# Exploring a minibinder for a bacterial CopC domain protein

The target is a bacterial CopC domain-containing protein.

Target sequence: MAIRTLFASLSFSASVDQQTGSMSVFDVVDELRVPQLPIHLQSFVISLILEKTSSSEKSGKLFIHLLTPDGKQATVGSGEMQFPAEQRKLKAIFRFGGFPINQFGDHRFVVSWLDKAGVKQGEAILDFSVVQATQVAQGAPQSSGKPEFPN

Starting minibinder sequence: MERLRFEAVSIERENGDRELELRLRSSDGNIYRARLVDEDGDKILNVGIYRPLDAPLLDLEEFLALEDAIREAVEELGGYRVRFNPAVKR

Computed backbone of the complex, before any changes:
């Protein structure tokens, strides 16, 4: 493939410093613990550092697909990307505007780079899981200090 | 078998001229929202799409149709352009 992924991250926040070009990523997500669904995430971000391995491809299309735990797929992002002149690396931040989560289980983002002919030239996979937070802290305080069995 | 289509229902300026709030109806009746922000002061708006919780998953052509409906509504309003590419390098 002509495009190699040097870095890929799912997080709540990211930035690139305009003076230094340094990327910062905050609150990396591999697992969301939530008491109940559905929820909307107010901030959800995919950060990428890509490298071209061939000088022939400088531009292309990028698509972001989500695979949900029930095995279905959606398109959740798209863009046209071009490597800066004389550079082998590209930094990109994709910010979602309010992201719905409706299912517990494993989710997968698949970010694909396609050349102008529609041939896939690179891919990044970002997995995260959604689990239900324990409800013990909410529950029966006095009686919960005593398991049902012993008492 | 019918692909979803999208139609703008309202577009409102917010926070002065810095933001737009756009509502779109899909052909199945769901209401999508888009918040468009002029981050750089150049009237090129970055778009955040807010999907309703109950809406079906969109395939590629449907997602692009949603983006096109947003672009058309903003262009009809005038005075702005839309950038769907996320903020990349500055």
């Amino acid at each position: 493939m002509a495009i190699r992924t040097l870095f890929a991250s799912l997080s709540f926040s990211a930035s690139v410093d305009q003076q230094t070009g340094s990327m910062s990523v905050f609150d990396v997500v591999d697992e969301l613990r939530v008491p109940q669904l559905p929820i909307h995430l107010q901030s959800f971000v995919i950060s990428l550092i890509l490298e071209k391995t061939s000088s022939s491809e400088k531009s292309g299309k990028l698509f972001i697909h989500l695979l949900t735990p029930d095995g279905k797929q959606a398109t959740v992002g798209s863009g046209e990307m071009q490597f800066p002149a004389e550079q082998r690396k590209l930094k990109a931040i994709f910010r979602f505007g309010g992201f719905p989560i409706n299912q517990f289980g494993d989710h997968r983002f698949v970010v694909s780079w396609l050349d102008k002919a529609g041939v896939k030239q690179g891919e990044a996979i970002l997995d995260f899981s959604v689990v239900q937070a324990t409800q013990v802290a909410q529950g029966a305080p006095q009686s919960s200090g005593k398991p049902e069995f012993p008492n | 078998m019918e692909r979803l289509r999208f139609e703008a229902v309202s577009i409102e300026r917010e926070n002065g001229d810095r933001e737009l709030e756009l509502r779109l109806r899909s052909s199945d009746g769901n209401i999508y929202r888009a918040r468009l922000v002029d981050e750089d002061g150049d009237k090129i708006l970055n778009v955040g799409i807010y999907r309703p919780l109950d809406a079906p998953l969109l395939d590629l052509e449907e997602f692009l149709a949603l983006e096109d409906a947003i672009r058309e509504a903003v262009e009809e309003l005038g005075g702005y352009r839309v950038r769907f590419n996320p903020a990349v390098k500055r």

Every verdict on binding here comes from a predicted interface score, and the structures too are computed rather than measured.

## Trial 1: L58V/F63R

The binder's loop residue Leu58 forms a backbone hydrogen bond with target Thr75, while its Phe63, in the first helix, lies across target Thr75, Val76 and Gly77. Against the starting design, our first reference, the predicted effect of L58V/F63R is strongly negative.

No reliable binding pose emerges. Charged arginine may be a poor substitute for a flat ring on this strand, though valine could share the blame.

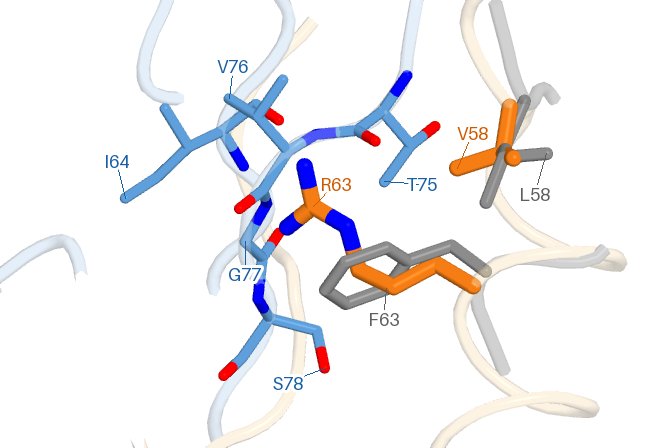
L58V/F63R overlaid on the reference pose near target Thr75, Val76 and Gly77, with old side chains gray, new ones orange and target residues blue. Here and below, any dashes link polar atoms that lie close in one sampled model; the text goes by what most predictions agree on, which may be fewer bonds.

## Trial 2: L58R/L60F

Binder Leu58 changes again, now with Leu60, a helix residue that touches the target's Phe63 and hydrogen-bonds through its backbone to target Thr75. L58R/L60F is a far poorer predicted binder.

Its placement is uncertain, so any explanation is tentative: a ring may crowd the space that leucine fills, or arginine may unsettle the loop.

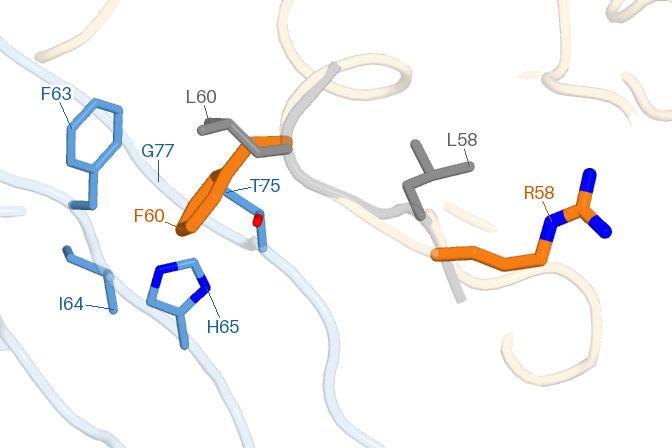
L58R/L60F overlaid on the reference pose beside target Phe63, His65 and Thr75.

## Trial 3: L58F/V88Y

Aromatic rings replace two binder loop residues: Leu58, paired with target Thr75, and Val88, resting on target Met81. Predicted affinity is much lower.

The binder has no dependable pose from which to read contacts. Either ring might be too bulky for its site.

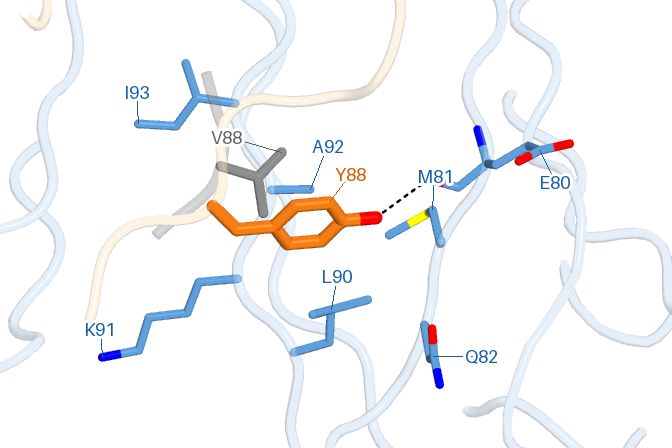
V88Y among target Met81, Lys91, Ala92 and Ile93.

## Trial 4: L53G/N85E

In the binder's loops, Leu53 nestles against target Pro38, His40 and Pro100, and Asn85 hydrogen-bonds to the backbone of target Glu80. L53G/N85E is predicted to destabilize the complex severely.

The docking is again unresolved. Glycine removes a hydrophobic side chain and adds flexibility, while glutamate brings negative charge near an acidic target residue, and either could be costly.

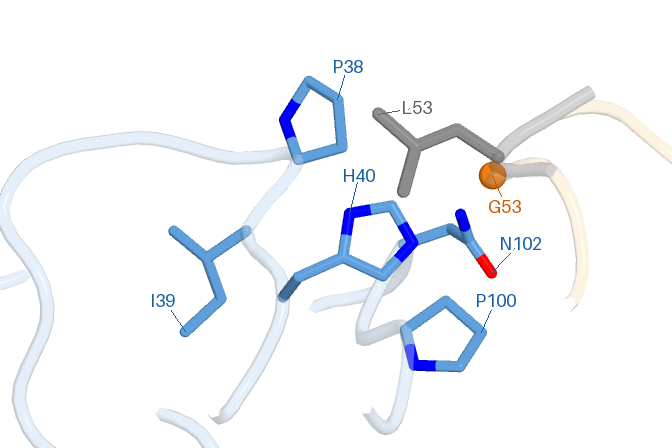
L53G overlaid on the reference pose near target Pro38, His40 and Pro100.

## Trial 5: A87W/R90N

In the binder's tail, Ala87 only grazes target Ile93, and Arg90 has no lasting partner. With A87W/R90N, predicted affinity is essentially unchanged, so the starting design remains the reference.

Trp87 covers target Leu62, Ala92 and Phe94, and Asn90 makes only faint contacts. Meanwhile, binder Val88 leaves target Met81, so gains and losses may cancel.

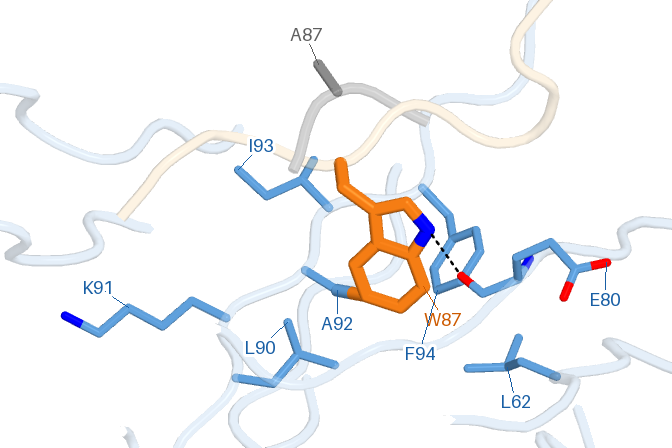
A87W beside target Leu62, Ala92 and Phe94.

## Trial 6: I49L/L57M

Ile49, on the binder's fourth strand, brushes target Gly97 and Gly98, and binder loop residue Leu57 touches target Ala74. I49L/L57M is a better predicted binder and becomes the reference.

Leu49 makes a backbone hydrogen bond with target Gly98, and Met57 reaches across target Thr68, Lys72, Gln73 and Ala74, although binder Val88 loses target Met81. Methionine's long, flexible chain plausibly fits this patch better, but the new backbone pairing could matter as much.

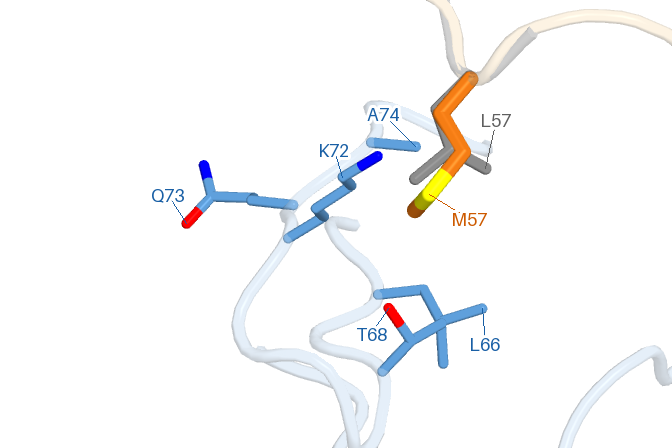
L57M with target Thr68, Lys72, Gln73 and Ala74.

## Trial 7: N85L/P86Q

In the current reference, the binder's tail sets Asn85 against target Phe94 and Pro86 against target Ala92. N85L/P86Q is predicted to stabilize the complex, and both mutations are carried forward.

Leu85 contacts target Ala92 and Phe94. Gln86 pairs its backbone with target Ile93 and hydrogen-bonds to target Arg95. Elsewhere, binder Leu49 gains a backbone bond to target Gly97 and binder Val88 meets target Lys91, while binder Leu53 loses its bond to target Asn102. Proline lacks a backbone NH, so replacing it may help the tail pair with the target strand.

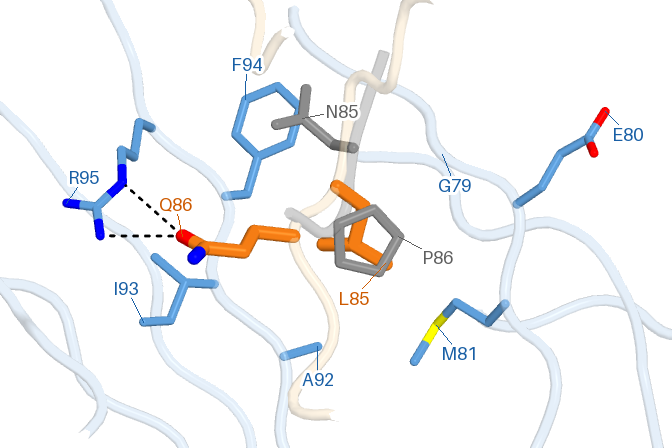
N85L/P86Q alongside target Ala92, Ile93, Phe94 and Arg95.

## Trial 8: F84L/K89S

Two more binder tail residues change: Phe84, which skims target Ser78 and Phe94, and Lys89, which just reaches target Gln87. F84L/K89S is far inferior by the score.

Leu84 keeps the same light contacts, and Ser89 grazes target Pro84, which does little to explain the drop. Among several distant shifts, binder Tyr50 loses its hold on target His40, so the effect may be indirect.

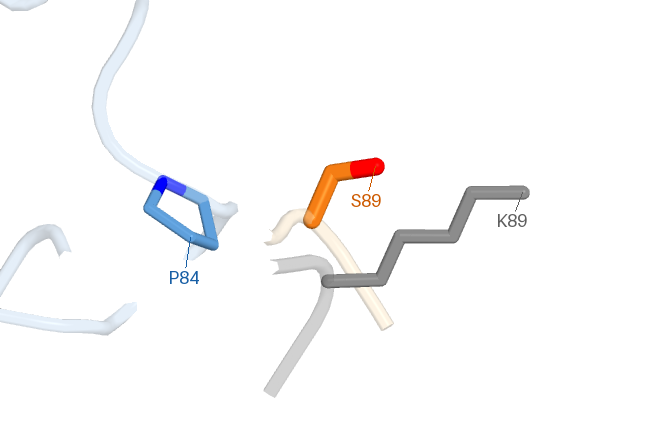
K89S near target Pro84.

## Trial 9: G48E/Y50N

On the binder's fourth strand, Gly48 scarcely meets target Arg95 and Gly97. Binder Tyr50 hydrogen-bonds to target His40 and lies against that residue and target Gly97 and Gly98. The predicted effect of G48E/Y50N is positive, making this the new reference.

Glu48 now leans on target Arg95, where opposite charges may help. Asn50 keeps the hydrogen bond and the glycine contacts, suggesting that the aromatic ring is dispensable.

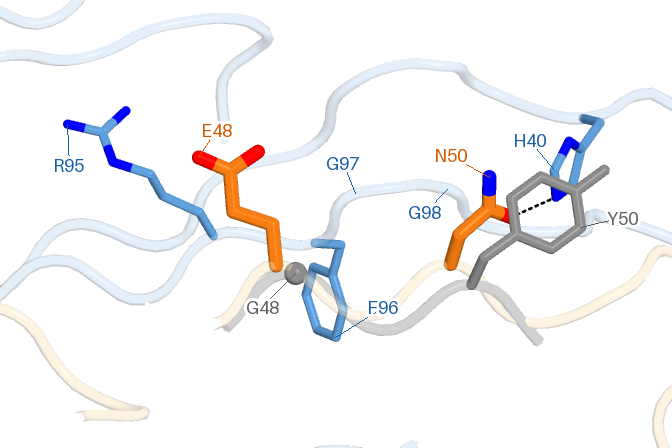
G48E/Y50N with target His40, Arg95, Gly97 and Gly98.

## Trial 10: N50Y/Q86P

Two binder positions return to their starting residues: Asn50, bonded to target His40, and Gln86, bonded to target Ile93 and Arg95. Predicted affinity is lower, and the reference stands.

Tyr50 touches target Gly97 and Gly98 but makes no bond to target His40 here. Pro86 rests on target Phe94 without glutamine's hydrogen bonds. Losing these polar links probably accounts for the decline, though neither mutation is tested alone.

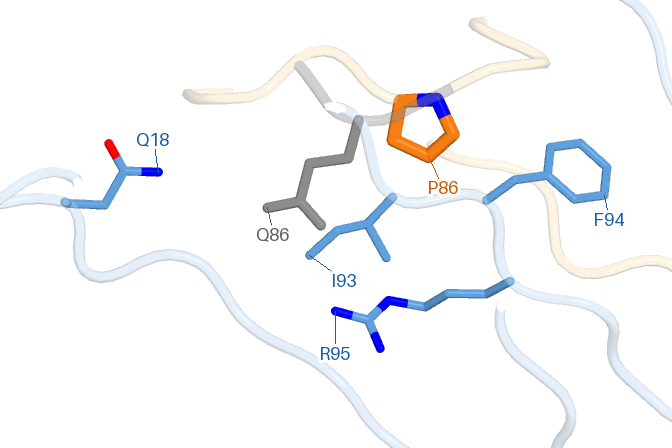
Q86P beside target Ile93, Phe94 and Arg95.

## Trial 11: M57S/F84N

Small polar residues replace binder Met57, which spans target Thr68 and Lys72 through Ala74, and binder Phe84, at the fringe of target Ser78 and Phe94. The result is a much poorer predicted binder.

Ser57 retains only target Ala74, and Asn84 lightly brushes target Lys61 and Glu80. Serine seems too short to cover methionine's patch, and removing the ring at 84 may add to the cost.

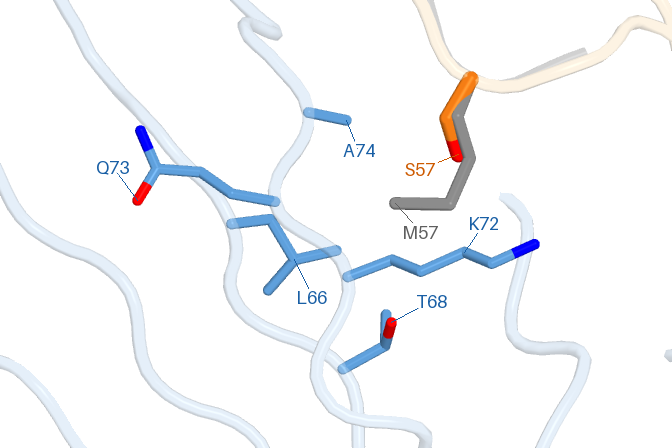
M57S with target Thr68, Lys72, Gln73 and Ala74.

## Trial 12: R51I/L85N

Binder loop residue Arg51 touches target Val76 and Pro100, with its backbone bonded to target His40 and Gly98. Binder Leu85 sits on target Ala92 and Phe94. R51I/L85N is about level by the score and is not retained.

Ile51 preserves those interactions and adds target Phe96 and Phe99. Asn85 keeps target Phe94 but trades target Ala92 for a bond to the backbone of target Glu80. Both swaps may be tolerated, or one may offset the other.

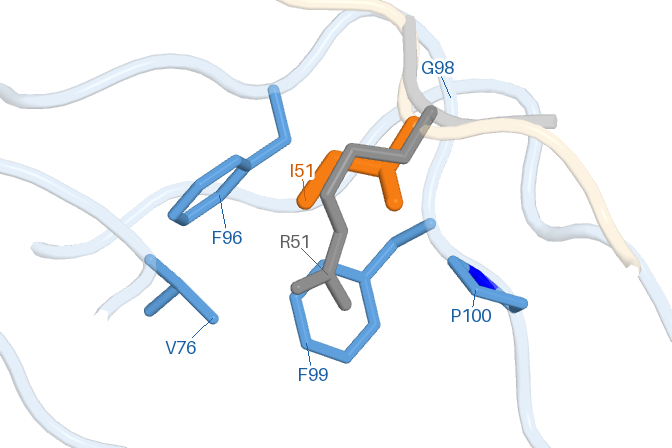
R51I among target Val76, Phe96, Phe99 and Pro100.

## Trial 13: L49H/F63K

Binder Leu49 pairs with the backbone of target Gly97 and Gly98, and binder Phe63 covers target Thr75 through Gly77. L49H/F63K is predicted to destabilize the complex greatly.

No trustworthy pose remains. As in trial 1, a positive charge replaces the helix's ring, which suggests that this surface prefers a nonpolar partner, although histidine could also disturb the strand pairing.

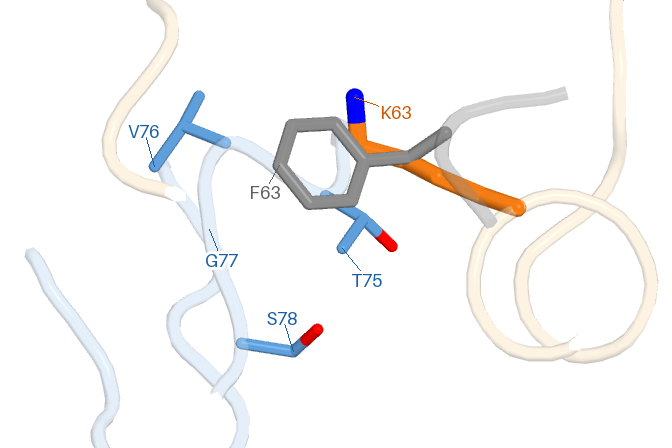
F63K near target Thr75, Val76, Gly77 and Ser78.

## Trial 14: L58A/L85K

Two binder leucines change: Leu58, whose backbone pairs with target Thr75, and Leu85, against target Ala92 and Phe94. Predicted affinity is far lower for L58A/L85K.

The binder cannot be placed with confidence. Lysine's charge may suit that nonpolar patch poorly, or alanine may give the loop too little support.

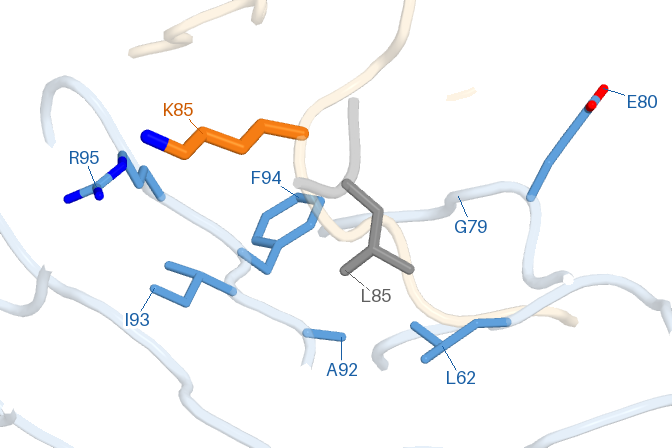
L85K overlaid on the reference pose near target Leu62, Ala92 and Phe94.

## Trial 15: E48V/F84I

Beta-branched residues replace binder Glu48, which lies against target Arg95, and binder Phe84, in glancing contact with target Ser78 and Phe94. The predicted effect is sharply negative, and the reference is kept.

Val48 still touches target Arg95, Ile84 settles on target Ser78, and binder Leu85 gains neighbors, so the contacts alone do not explain the result. The lost negative charge could matter, as could a role for Phe84 in shaping the binder.

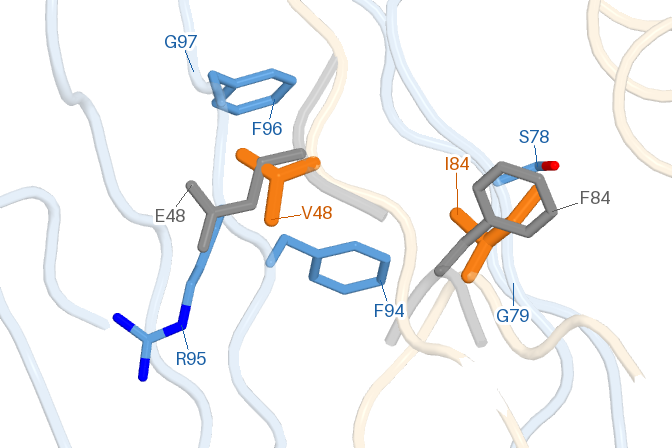
E48V/F84I with target Ser78, Phe94 and Arg95.

## The final design and what the target wants

The best design comes from trial 9. It carries G48E/I49L/Y50N/L57M/N85L/P86Q and is a far better predicted binder than the start.

Final sequence: MERLRFEAVSIERENGDRELELRLRSSDGNIYRARLVDEDGDKILNVELNRPLDAPMLDLEEFLALEDAIREAVEELGGYRVRFLQAVKR

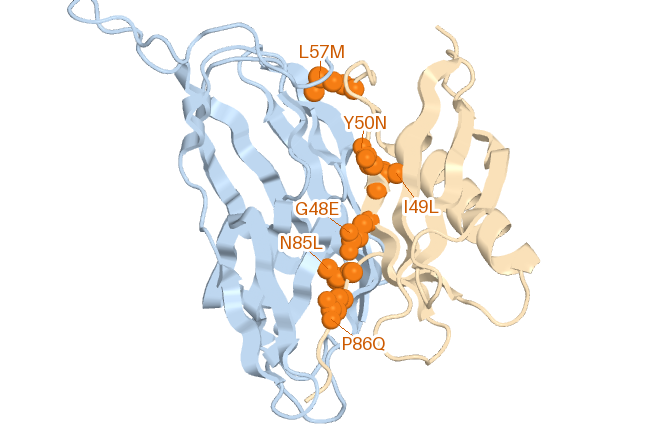
The whole final complex, with the target pale blue, the binder pale orange and side chains that differ from the start as orange spheres.

The predictions favor a binder that pairs its backbone with the target's strands. Binder Leu49 and Arg51 do this along target Gly97 and Gly98, binder Leu58 at target Thr75, and binder Gln86 and Val88 at target Ile93 and Lys91, respectively.

Around those bonds, the favored binder has nonpolar side chains: long, flexible Met57 over the target's Ala74 patch, Leu53 by target Pro38, Leu60 on target Phe63, and its own Phe63 across target Thr75 through Gly77. Leucine suits binder position 85 beside target Phe94, though asparagine does about as well when accompanied by R51I. Polar groups complete the fit, with binder Glu48 and Gln86 at target Arg95, binder Asn50 at target His40, and binder Glu67 at target Ser78.

Because the mutations come in pairs, the warnings are inferences. In the binder, the predictions disfavor positive charge at 63, either charge at 85, proline at 86, and very small residues at 53 or 57. They also favor keeping binder Leu58 and Phe84: every variant that replaces either is far inferior by the score, even though neither side chain makes much contact with the target.